# Shaping a minibinder against a MADS-box protein

The target is a MADS-box domain-containing protein from Opisthokonta, possibly just one domain of it. The site combines an exposed β-strand with a helix that precedes it in sequence and a helical region that follows it.

Target sequence: MDDPNNNDFDNDDSSVTTTPSKNSGRKKIKIEYIQDKNRRHITFSKRKAGIMKKAYELSTLTGTQVLLLIVSETGLVYTFTTPKLQPMVTKPEGKNLIQTCLNAPDPVPNDPPPSSVSH

Starting 92-residue minibinder: SLYTLEELIEIAKKYGLDISEDEKGNIAVKEIGDPDELVIVPPNPYPEDSKNQFVFPFHYEFDDRLYLGELPAVLKDGKIYYKLVIIDLDNQ

A model of the two together, with the target as the first chain:
């Protein structure tokens, strides 16, 4: 018997907390790239909210320094920081480094494993 | 929805937020009745040469629930507009 508070949320209605059957069946999804653009954007929003909540809880409960950098598919750069780390994302040097990395070409795989070929 | 600053100030009150602009054009976001800023959003819009606009999420509590707020800004026809995004982190 599955746990009904496995909490679904199909989620597009973040103001509603009582919709237990909204979860896709899937009480567990496989972690892989989501091909449907609408599903992917909805999942991004939900997963980002979850990570932001955990970052808030971690930093607030334990007094630890946190920097969270999340870049959406459309290029928006979401930066949450504890106050001491805020200059990393507000000063020009930090913003420029982030933008440089985001504009760089993807790294070329530089370690093909010829020695890993099994015969 | 996109809001002018004047519209943003009025809409934000419904979510427990007090929004104002300082002398440098920064947008200060506070909880209503709390003098401490949750976040100061620097003047936007982003330069036309930037592909990546920054968003500075903030957390606040309202009616005993934890929220995440986001305030992206857009330059449109020479004016700055804001999108207020409020996410209930305690539940859906």
């Amino acid at each position: 018997m599955d746990d009904p508070n496995n909490n679904d949320f199909d989620n597009d209605d973040s103001s509603v907390t009582t919709t237990p059957s909204k979860n896709s069946g899937r009480k567990k999804i496989k972690i892989e790239y989501i091909q449907d653009k609408n599903r992917r954007h909805i999942t991004f929003s939900k997963r980002k909210a979850g990570i932001m909540k955990k970052a808030y809880e971690l930093s607030t409960l334990t007094g630890t320094q946190v920097l969270l950098l999340i870049v959406s598919e459309t290029g928006l750069v979401y930066t949450f920081t504890t106050p001491k780390l805020q200059p990393m994302v507000t000063k020009p040097e930090g913003k420029n480094l982030i933008q440089t990395c985001l504009n760089a070409p993807d790294p070329v795989p530089n370690d093909p494993p010829p020695s890993s070929v099994s015969h | 929805s996109l809001y002018t600053l004047e519209e943003l100030i009025e809409i934000a009150k419904k979510y427990g937020l007090d929004i104002s602009e300082d002398e440098k054009g920064n947008i200060a976001v506070k909880e209503i009745g709390d003098p401490d800023e949750l976040v100061i959003v620097p003047p936007n819009p982003y330069p036309e040469d930037s592909k990546n606009q920054f968003v500075f999420p903030f957390h606040y509590e309202f009616d005993d629930r934890l929220y995440l707020g986001e305030l992206p800004a857009v330059l449109k026809d020479g004016k700055i507009y804001y999108k207020l995004v409020i996410i209930d982190l305690d539940n859906q």

Nothing here is measured in a lab: the structures and the effects of the mutations are all computed predictions. Each design mutates the binder, building on the best design so far, and only improvements carry forward.

## The paired strands and the helix beside them

The p.Val55Leu, p.Leu66Met form of the binder is predicted to grip the target less tightly. On binder strand 4, Leu55 keeps the backbone pairing with target Val77 and Thr79 and also reaches Leu76. On strand 5, Met66 gives up leucine's contact with target Tyr56, and elsewhere binder Asp90 loses its salt bridge to target Lys53. Either mutation could be responsible.

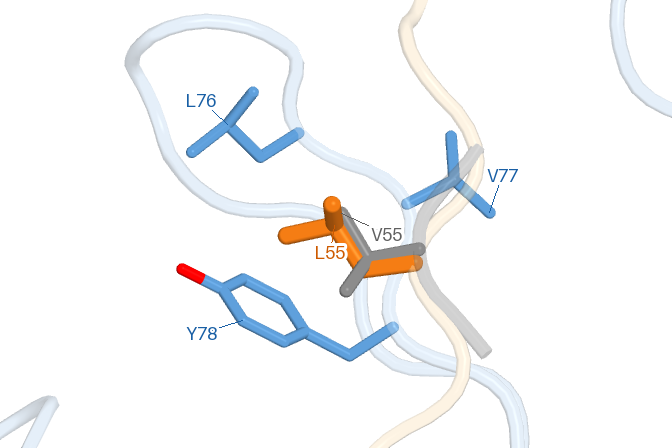
Binder p.Val55Leu beside target Leu76, Val77 and Tyr78, with the old side chain gray, the new one orange and target residues blue. These views use one predicted model apiece and draw its polar contacts as dashes; some don't hold up in repeat predictions, and the text doesn't count them.

For p.His59Pro on strand 4, the predicted verdict is an impaired binder. Both residues rest against target Tyr56 and Phe80, but only histidine hydrogen-bonds to the backbone of target Met52. Proline has no donor to offer, which probably explains the cost.

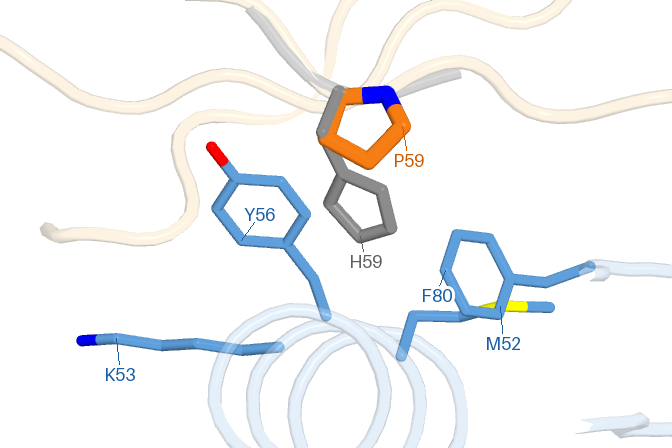
Binder p.His59Pro with target Met52, Tyr56 and Phe80.

As far as predicted binding goes, combining p.Tyr46Val, p.Val55Ala, p.Leu89Phe and p.Asp90Ser is highly detrimental. The binder cannot be placed reliably, so its new contacts are unknown. The mutations shorten Val55, which lies against target Tyr78, and alter the loop at target Ala49 and Lys53, removing its salt-bridging carboxylate. Binder Tyr46 has no stable partner at this stage.

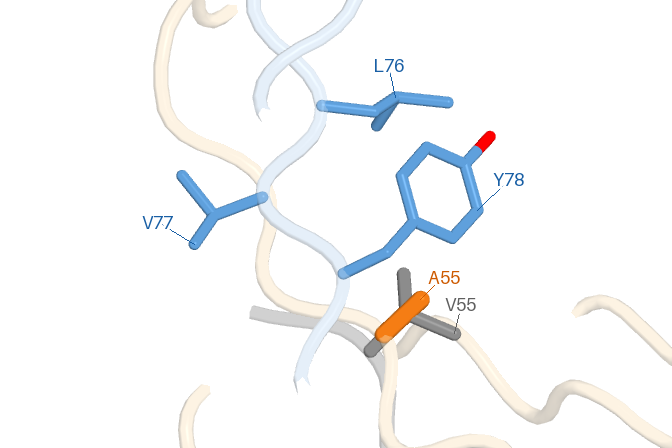
Binder p.Val55Ala with target Leu76, Val77 and Tyr78.

With p.Lys51Arg and p.Pro57Arg, the binder is expected to bind much less tightly, and no trustworthy complex emerges. Binder Lys51 only grazes target Asn103 from a loop, whereas Pro57 nestles among target Met52, Tyr78 and Thr79. A long, charged arginine plausibly fits that largely nonpolar spot badly, though it is not tested alone.

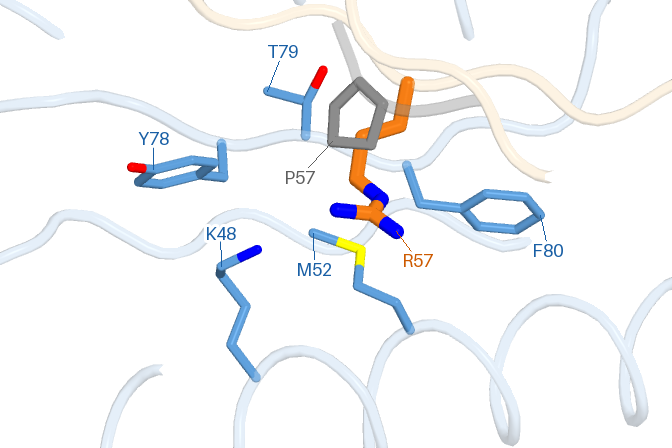
Binder p.Pro57Arg with target Met52, Tyr78 and Thr79.

The p.Glu61Arg form is predicted to grip more tightly and becomes the best design so far. Old and new side chains alike just brush target Tyr56 from strand 4, so the contacts do not explain the gain.

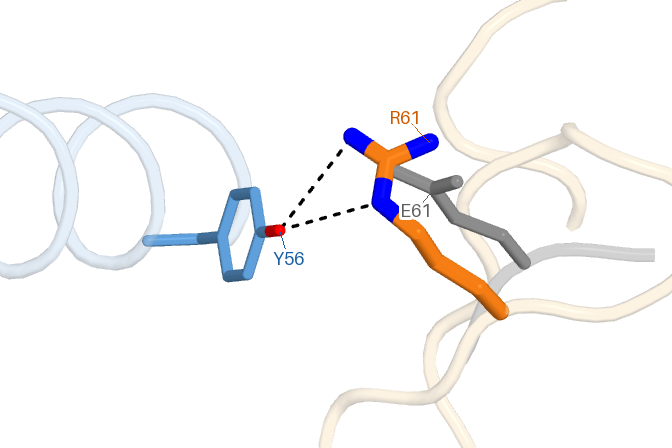
Binder p.Glu61Arg near target Tyr56.

For p.Asp49Asn, p.Pro57Tyr, p.Arg61Leu and p.Glu70Asn together, the computed verdict is a severely impaired binder, with no dependable placement. Tyrosine may crowd the space by target Met52, and neutral Asn70 cannot reproduce glutamate's salt bridge from strand 5 to target Lys48. The helpful Arg61 goes too, so several causes are possible.

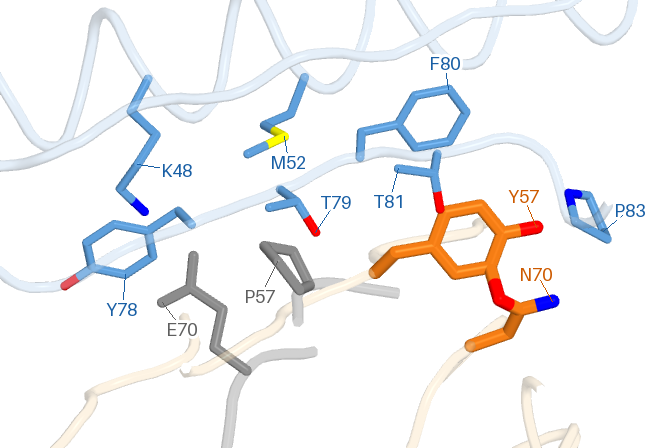
Binder p.Pro57Tyr and p.Glu70Asn with target Lys48, Met52 and Tyr78.

For modelled binding, p.Leu68Arg with p.Glu70Arg is strongly detrimental, again leaving the complex uncertain. Binder Leu68 normally covers target Met52, while Glu70 pairs with target Lys48 and leans on Tyr78. The arginines would presumably put charge on a greasy patch and turn attraction to the lysine into repulsion.

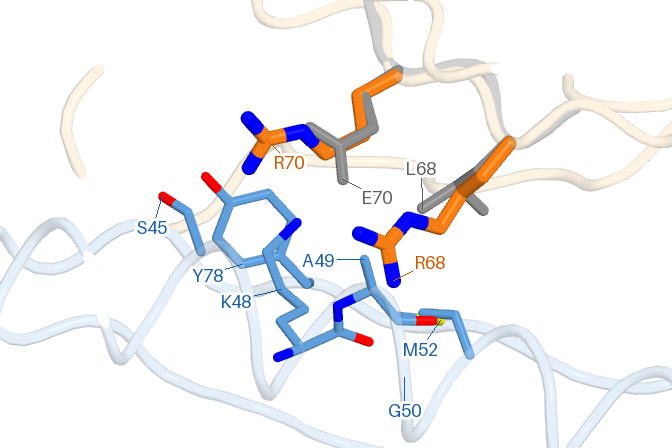
Binder p.Leu68Arg and p.Glu70Arg, laid onto the earlier pose, with target Lys48, Met52 and Tyr78.

With p.Pro57Ala and p.His59Pro, the binder is expected to bind more tightly, and both carry forward. Unlike proline, alanine has a backbone NH for strand pairing, and Ala57 now hydrogen-bonds to the backbone of target Thr79 while staying against Met52. Binder Pro59 again keeps target Tyr56 and Phe80 but loses histidine's hydrogen bond. The binder also shifts, bringing its Ile40, Pro42 and Pro72 to target Gln86, Thr90 and Phe9, respectively. Since p.His59Pro alone hurts the starting design, Ala57 is the likelier source of the gain, although the two may cooperate.

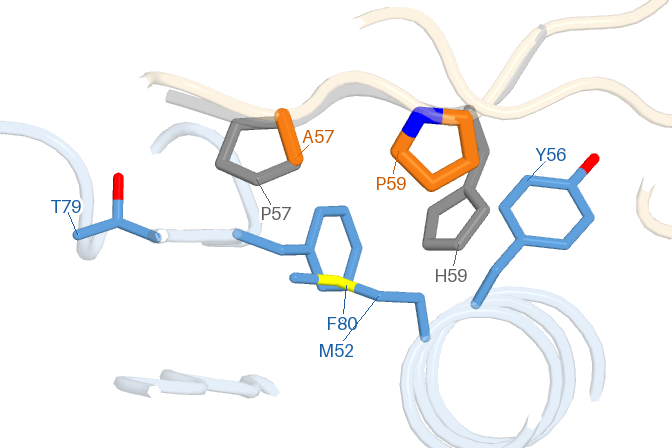
Binder p.Pro57Ala and p.His59Pro with target Met52, Tyr56, Thr79 and Phe80, the old binder laid onto the new pose.

## The binder's loop and the target's downstream helices

The p.Asp49Ser form is predicted to grip about as tightly and is not kept. The binder moves, but neither residue at this loop position engages the target consistently.

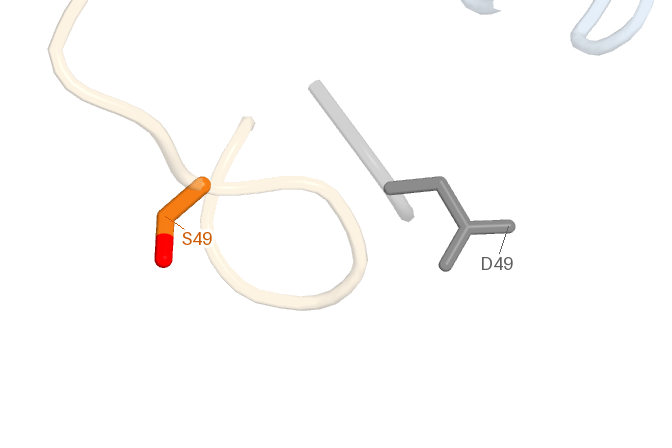
Binder p.Asp49Ser, the old binder laid onto the new pose, with no target residue near enough to draw.

For p.Phe56Tyr with p.Leu68Ile, the predicted verdict is an impaired binder. Binder Tyr56 stays against target Val89 and Thr90 and adds a hydrogen bond to the Val89 backbone. However, β-branched Ile68 trades target Met52 for Phe80, and the repositioned binder loses contacts including the salt bridge to target Lys53. Those losses may outweigh the added bond.

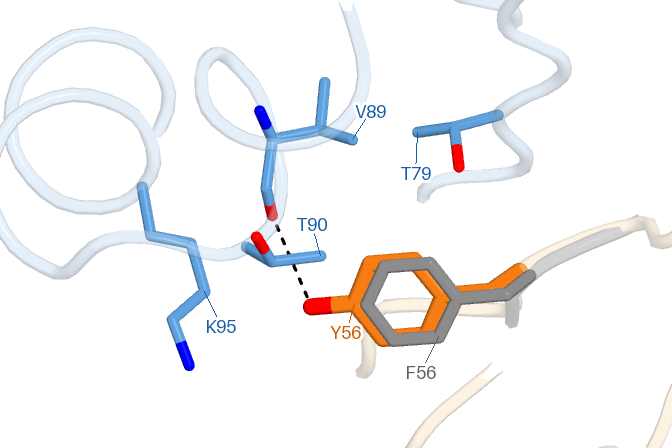
Binder p.Phe56Tyr with target Val89 and Thr90.

As far as predicted binding goes, p.Asp49Asn with p.Pro72Thr is beneficial, and both are kept. Neither new residue holds on to the target, and Thr72 on strand 5 drops proline's contact with target Phe9. As the binder resettles, its Asn52 gains target Leu102 and its Gln53 leaves target Leu76. These exchanges offer no clear explanation.

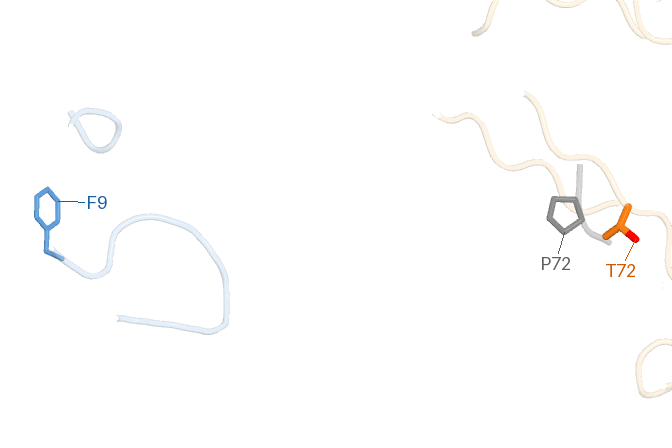
Binder p.Pro72Thr with target Phe9.

With p.Asn52Arg, p.Phe54Ser, p.Arg61Lys and p.Tyr67Leu, the binder is expected to bind more tightly, making this the best design so far. In the loop, Arg52 keeps asparagine's contacts with target Leu102 and Asn103, exchanging a bond to Gln99 for one to the Leu102 backbone. On strand 4, Ser54 surrenders phenylalanine's broad packing against target Val77, Thr79, Lys95, Ile98 and Gln99. Binder Lys61 remains marginal, and position 67 has no lasting contact.

The binder shifts so that its Gln53 extends the backbone pairing to target Gly75 and regains Leu76, while its Asn44 bonds to target Lys95. Less bulk at 54 may permit this seating, but no mutation is isolated.

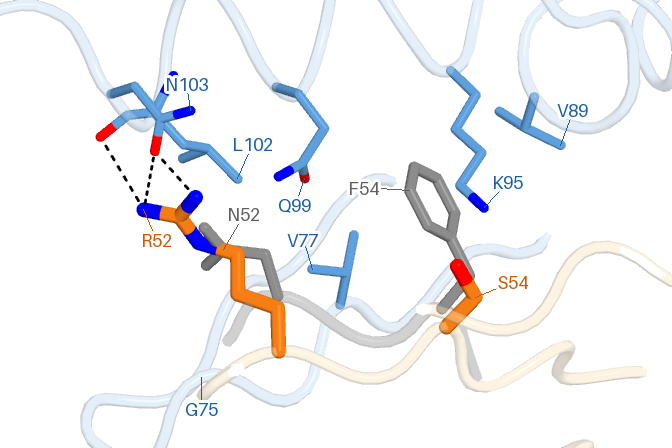
Binder p.Asn52Arg and p.Phe54Ser with target Val77, Lys95, Leu102 and Asn103.

The form carrying p.Pro45Leu, p.Tyr46Gln, p.Lys51Ile and p.Phe56Leu is predicted to grip far less tightly. By now binder Tyr46 lies across target Lys95 and Gln99, hydrogen-bonding to the latter, whereas Gln46 only skims Lys95. Binder Leu56 loses target Thr90, and positions 45 and 51 stay peripheral. Removing both aromatic rings may unseat the binder, which also loses bonds to target Gln86 and Gly75.

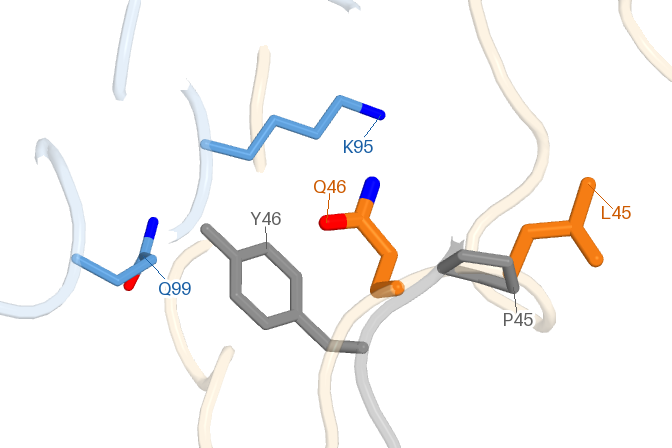
Binder p.Tyr46Gln and p.Pro45Leu with target Lys95 and Gln99.

## Side chains along the strand pairing

For p.Gln53Arg with p.Val55Ala, the computed verdict is an impaired binder. Both positions retain their backbone hydrogen bonds, and Ala55 still meets target Tyr78, but neither now covers target Leu76. This suggests that strand pairing benefits from side-chain packing on top of it.

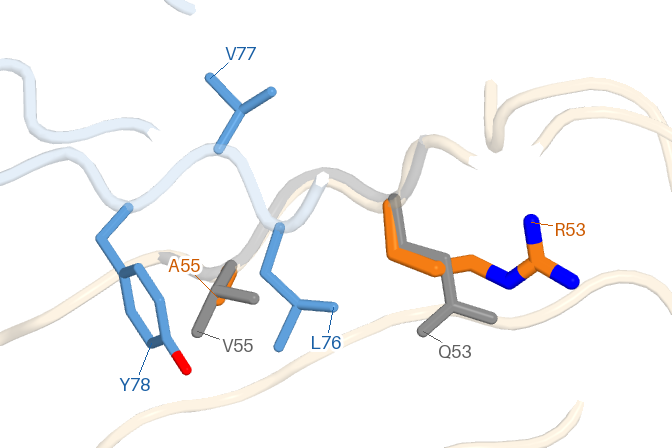
Binder p.Val55Ala and p.Gln53Arg with target Leu76, Val77 and Tyr78.

For modelled binding, the set p.Ile40Val, p.Phe56Leu, p.Ala57Val and p.Leu89Phe is highly detrimental. Binder Val40 and Leu56 keep their partners, and Val57 adds packing against target Tyr78, Thr79 and Phe80. Yet the binder moves, its Phe89 leaves target Ala49, and the salt bridge to target Lys53 breaks. Extra bulk at 57 or 89 may be displacing it.

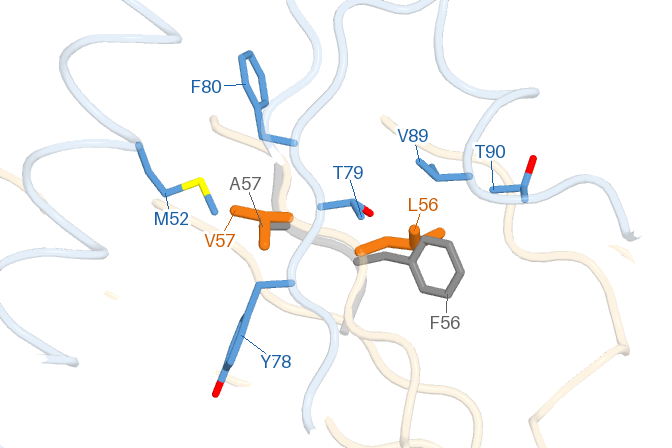
Binder p.Ala57Val and p.Phe56Leu with target Met52, Tyr78, Phe80 and Thr90.

## The rims of the interface

With p.Arg52Tyr, p.Ile87Glu, p.Leu89Phe and p.Asp90Tyr, the binder is expected to bind much less tightly. Its Tyr52 gains target Gly75 and Val77 but loses the bond to Asn103. At the other rim, Glu87 hardly reaches the target, Phe89 swaps target Ala49 for Met52, and Tyr90 replaces the salt bridge with packing against target Lys53 and a hydrogen bond to Glu57. Aromatic contact may be a poor substitute for the lost polar pairings.

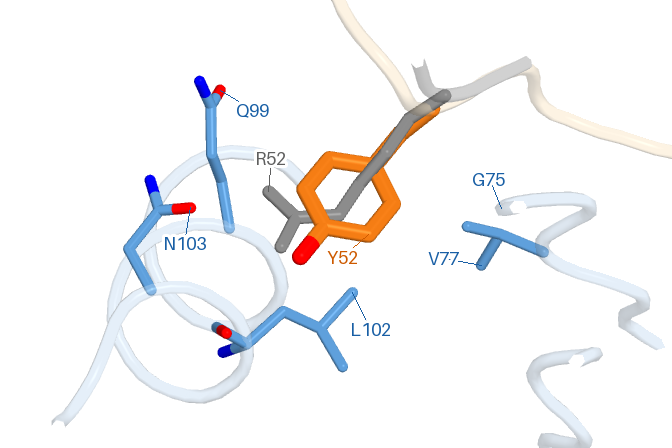
Binder p.Arg52Tyr with target Gly75, Val77, Leu102 and Asn103.

The p.Tyr46Phe, p.Arg52Glu form is predicted to grip less tightly. Binder Phe46 preserves the ring packing but lacks the hydroxyl that bonds to target Gln99. The shorter, acidic Glu52 turns to target Val77 and Gln99, abandoning Leu102 and Asn103. Both mutations remove hydrogen-bond donors, and either loss could matter.

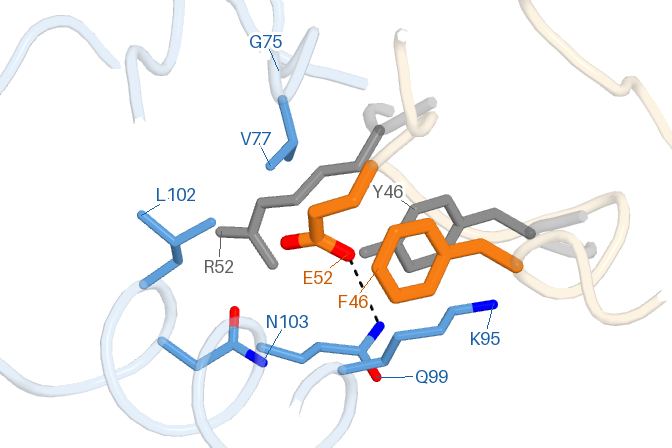
Binder p.Arg52Glu and p.Tyr46Phe with target Val77, Gln99, Leu102 and Asn103.

For p.Leu38Lys with p.Val39Thr on strand 3, the predicted verdict is an impaired binder. Position 38 has no regular target partner either way. The backbone bond to target Gln86 passes from binder Ile40 to Thr39, and binder Pro42 leaves target Thr90, suggesting that this edge slips into a poorer fit.

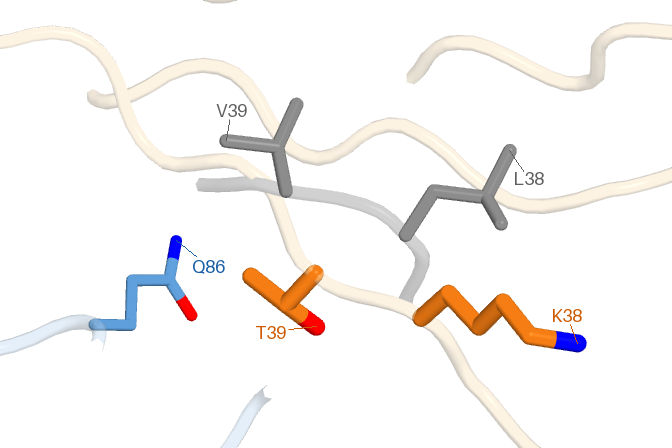
Binder p.Val39Thr and p.Leu38Lys with target Gln86.

As far as predicted binding goes, combining p.Val39Ile, p.Arg52His, p.Ala57Ser and p.Leu89Phe is detrimental. Binder Ile39 stays marginal, Ser57 adds a hydrogen bond to the backbone of target Thr79, and Phe89 adds target Met52. Binder His52 bonds to target Gln99 instead of Leu102 and Asn103, and binder Gln53 loses target Leu76. The result fits a preference for arginine at 52 without proving it.

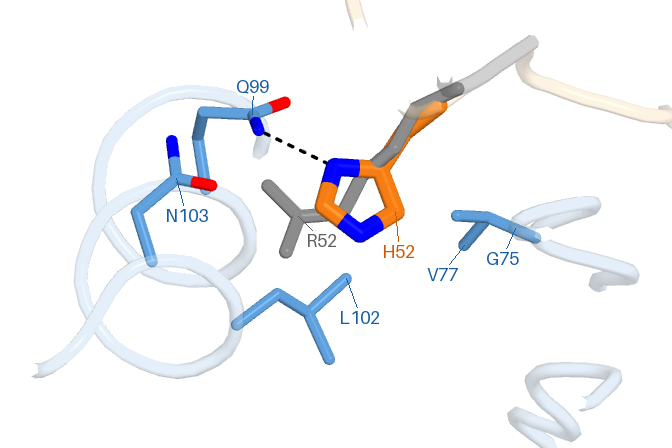
Binder p.Arg52His with target Gln99, Leu102 and Asn103.

## The whole interface

The best design overall carries p.Asp49Asn, p.Asn52Arg, p.Phe54Ser, p.Pro57Ala, p.His59Pro, p.Glu61Lys, p.Tyr67Leu and p.Pro72Thr. It is predicted to bind far better than the start, with a confidently modelled interface.

Final sequence: SLYTLEELIEIAKKYGLDISEDEKGNIAVKEIGDPDELVIVPPNPYPENSKRQSVFAFPYKFDDRLLLGELTAVLKDGKIYYKLVIIDLDNQ

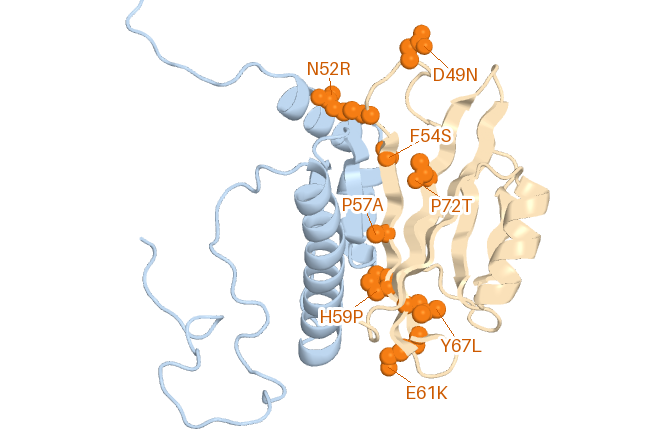
The final complex, with the target pale blue, the binder pale orange and side chains that differ from the start as orange spheres.

The predictions favor a binder strand whose positions 53, 55 and 57 pair with the backbone of target Gly75, Val77 and Thr79. Valine suits 55, and 57 appears to want alanine's small nonpolar side chain and free NH.

At the target's upstream helix, they favor binder leucines at 66, 68 and 89 against target Tyr56, Met52 and Ala49, plus binder Glu70 and Asp90 opposite target Lys48 and Lys53. Arginine beats glutamate at binder position 61 for unclear reasons, and lysine seems acceptable. Downstream, they favor binder Ile40 backbone-bonded to target Gln86, Pro42 and Phe56 on target Thr90, Tyr46 at target Lys95 and Gln99, and a long donor, Arg52, reaching target Leu102 and Asn103.

Most of this evidence comes from combined mutations. With that caution, the predictions argue against bulk at binder position 57, phenylalanine at 89, trimming Val55, and removing the acids that face the target's lysines.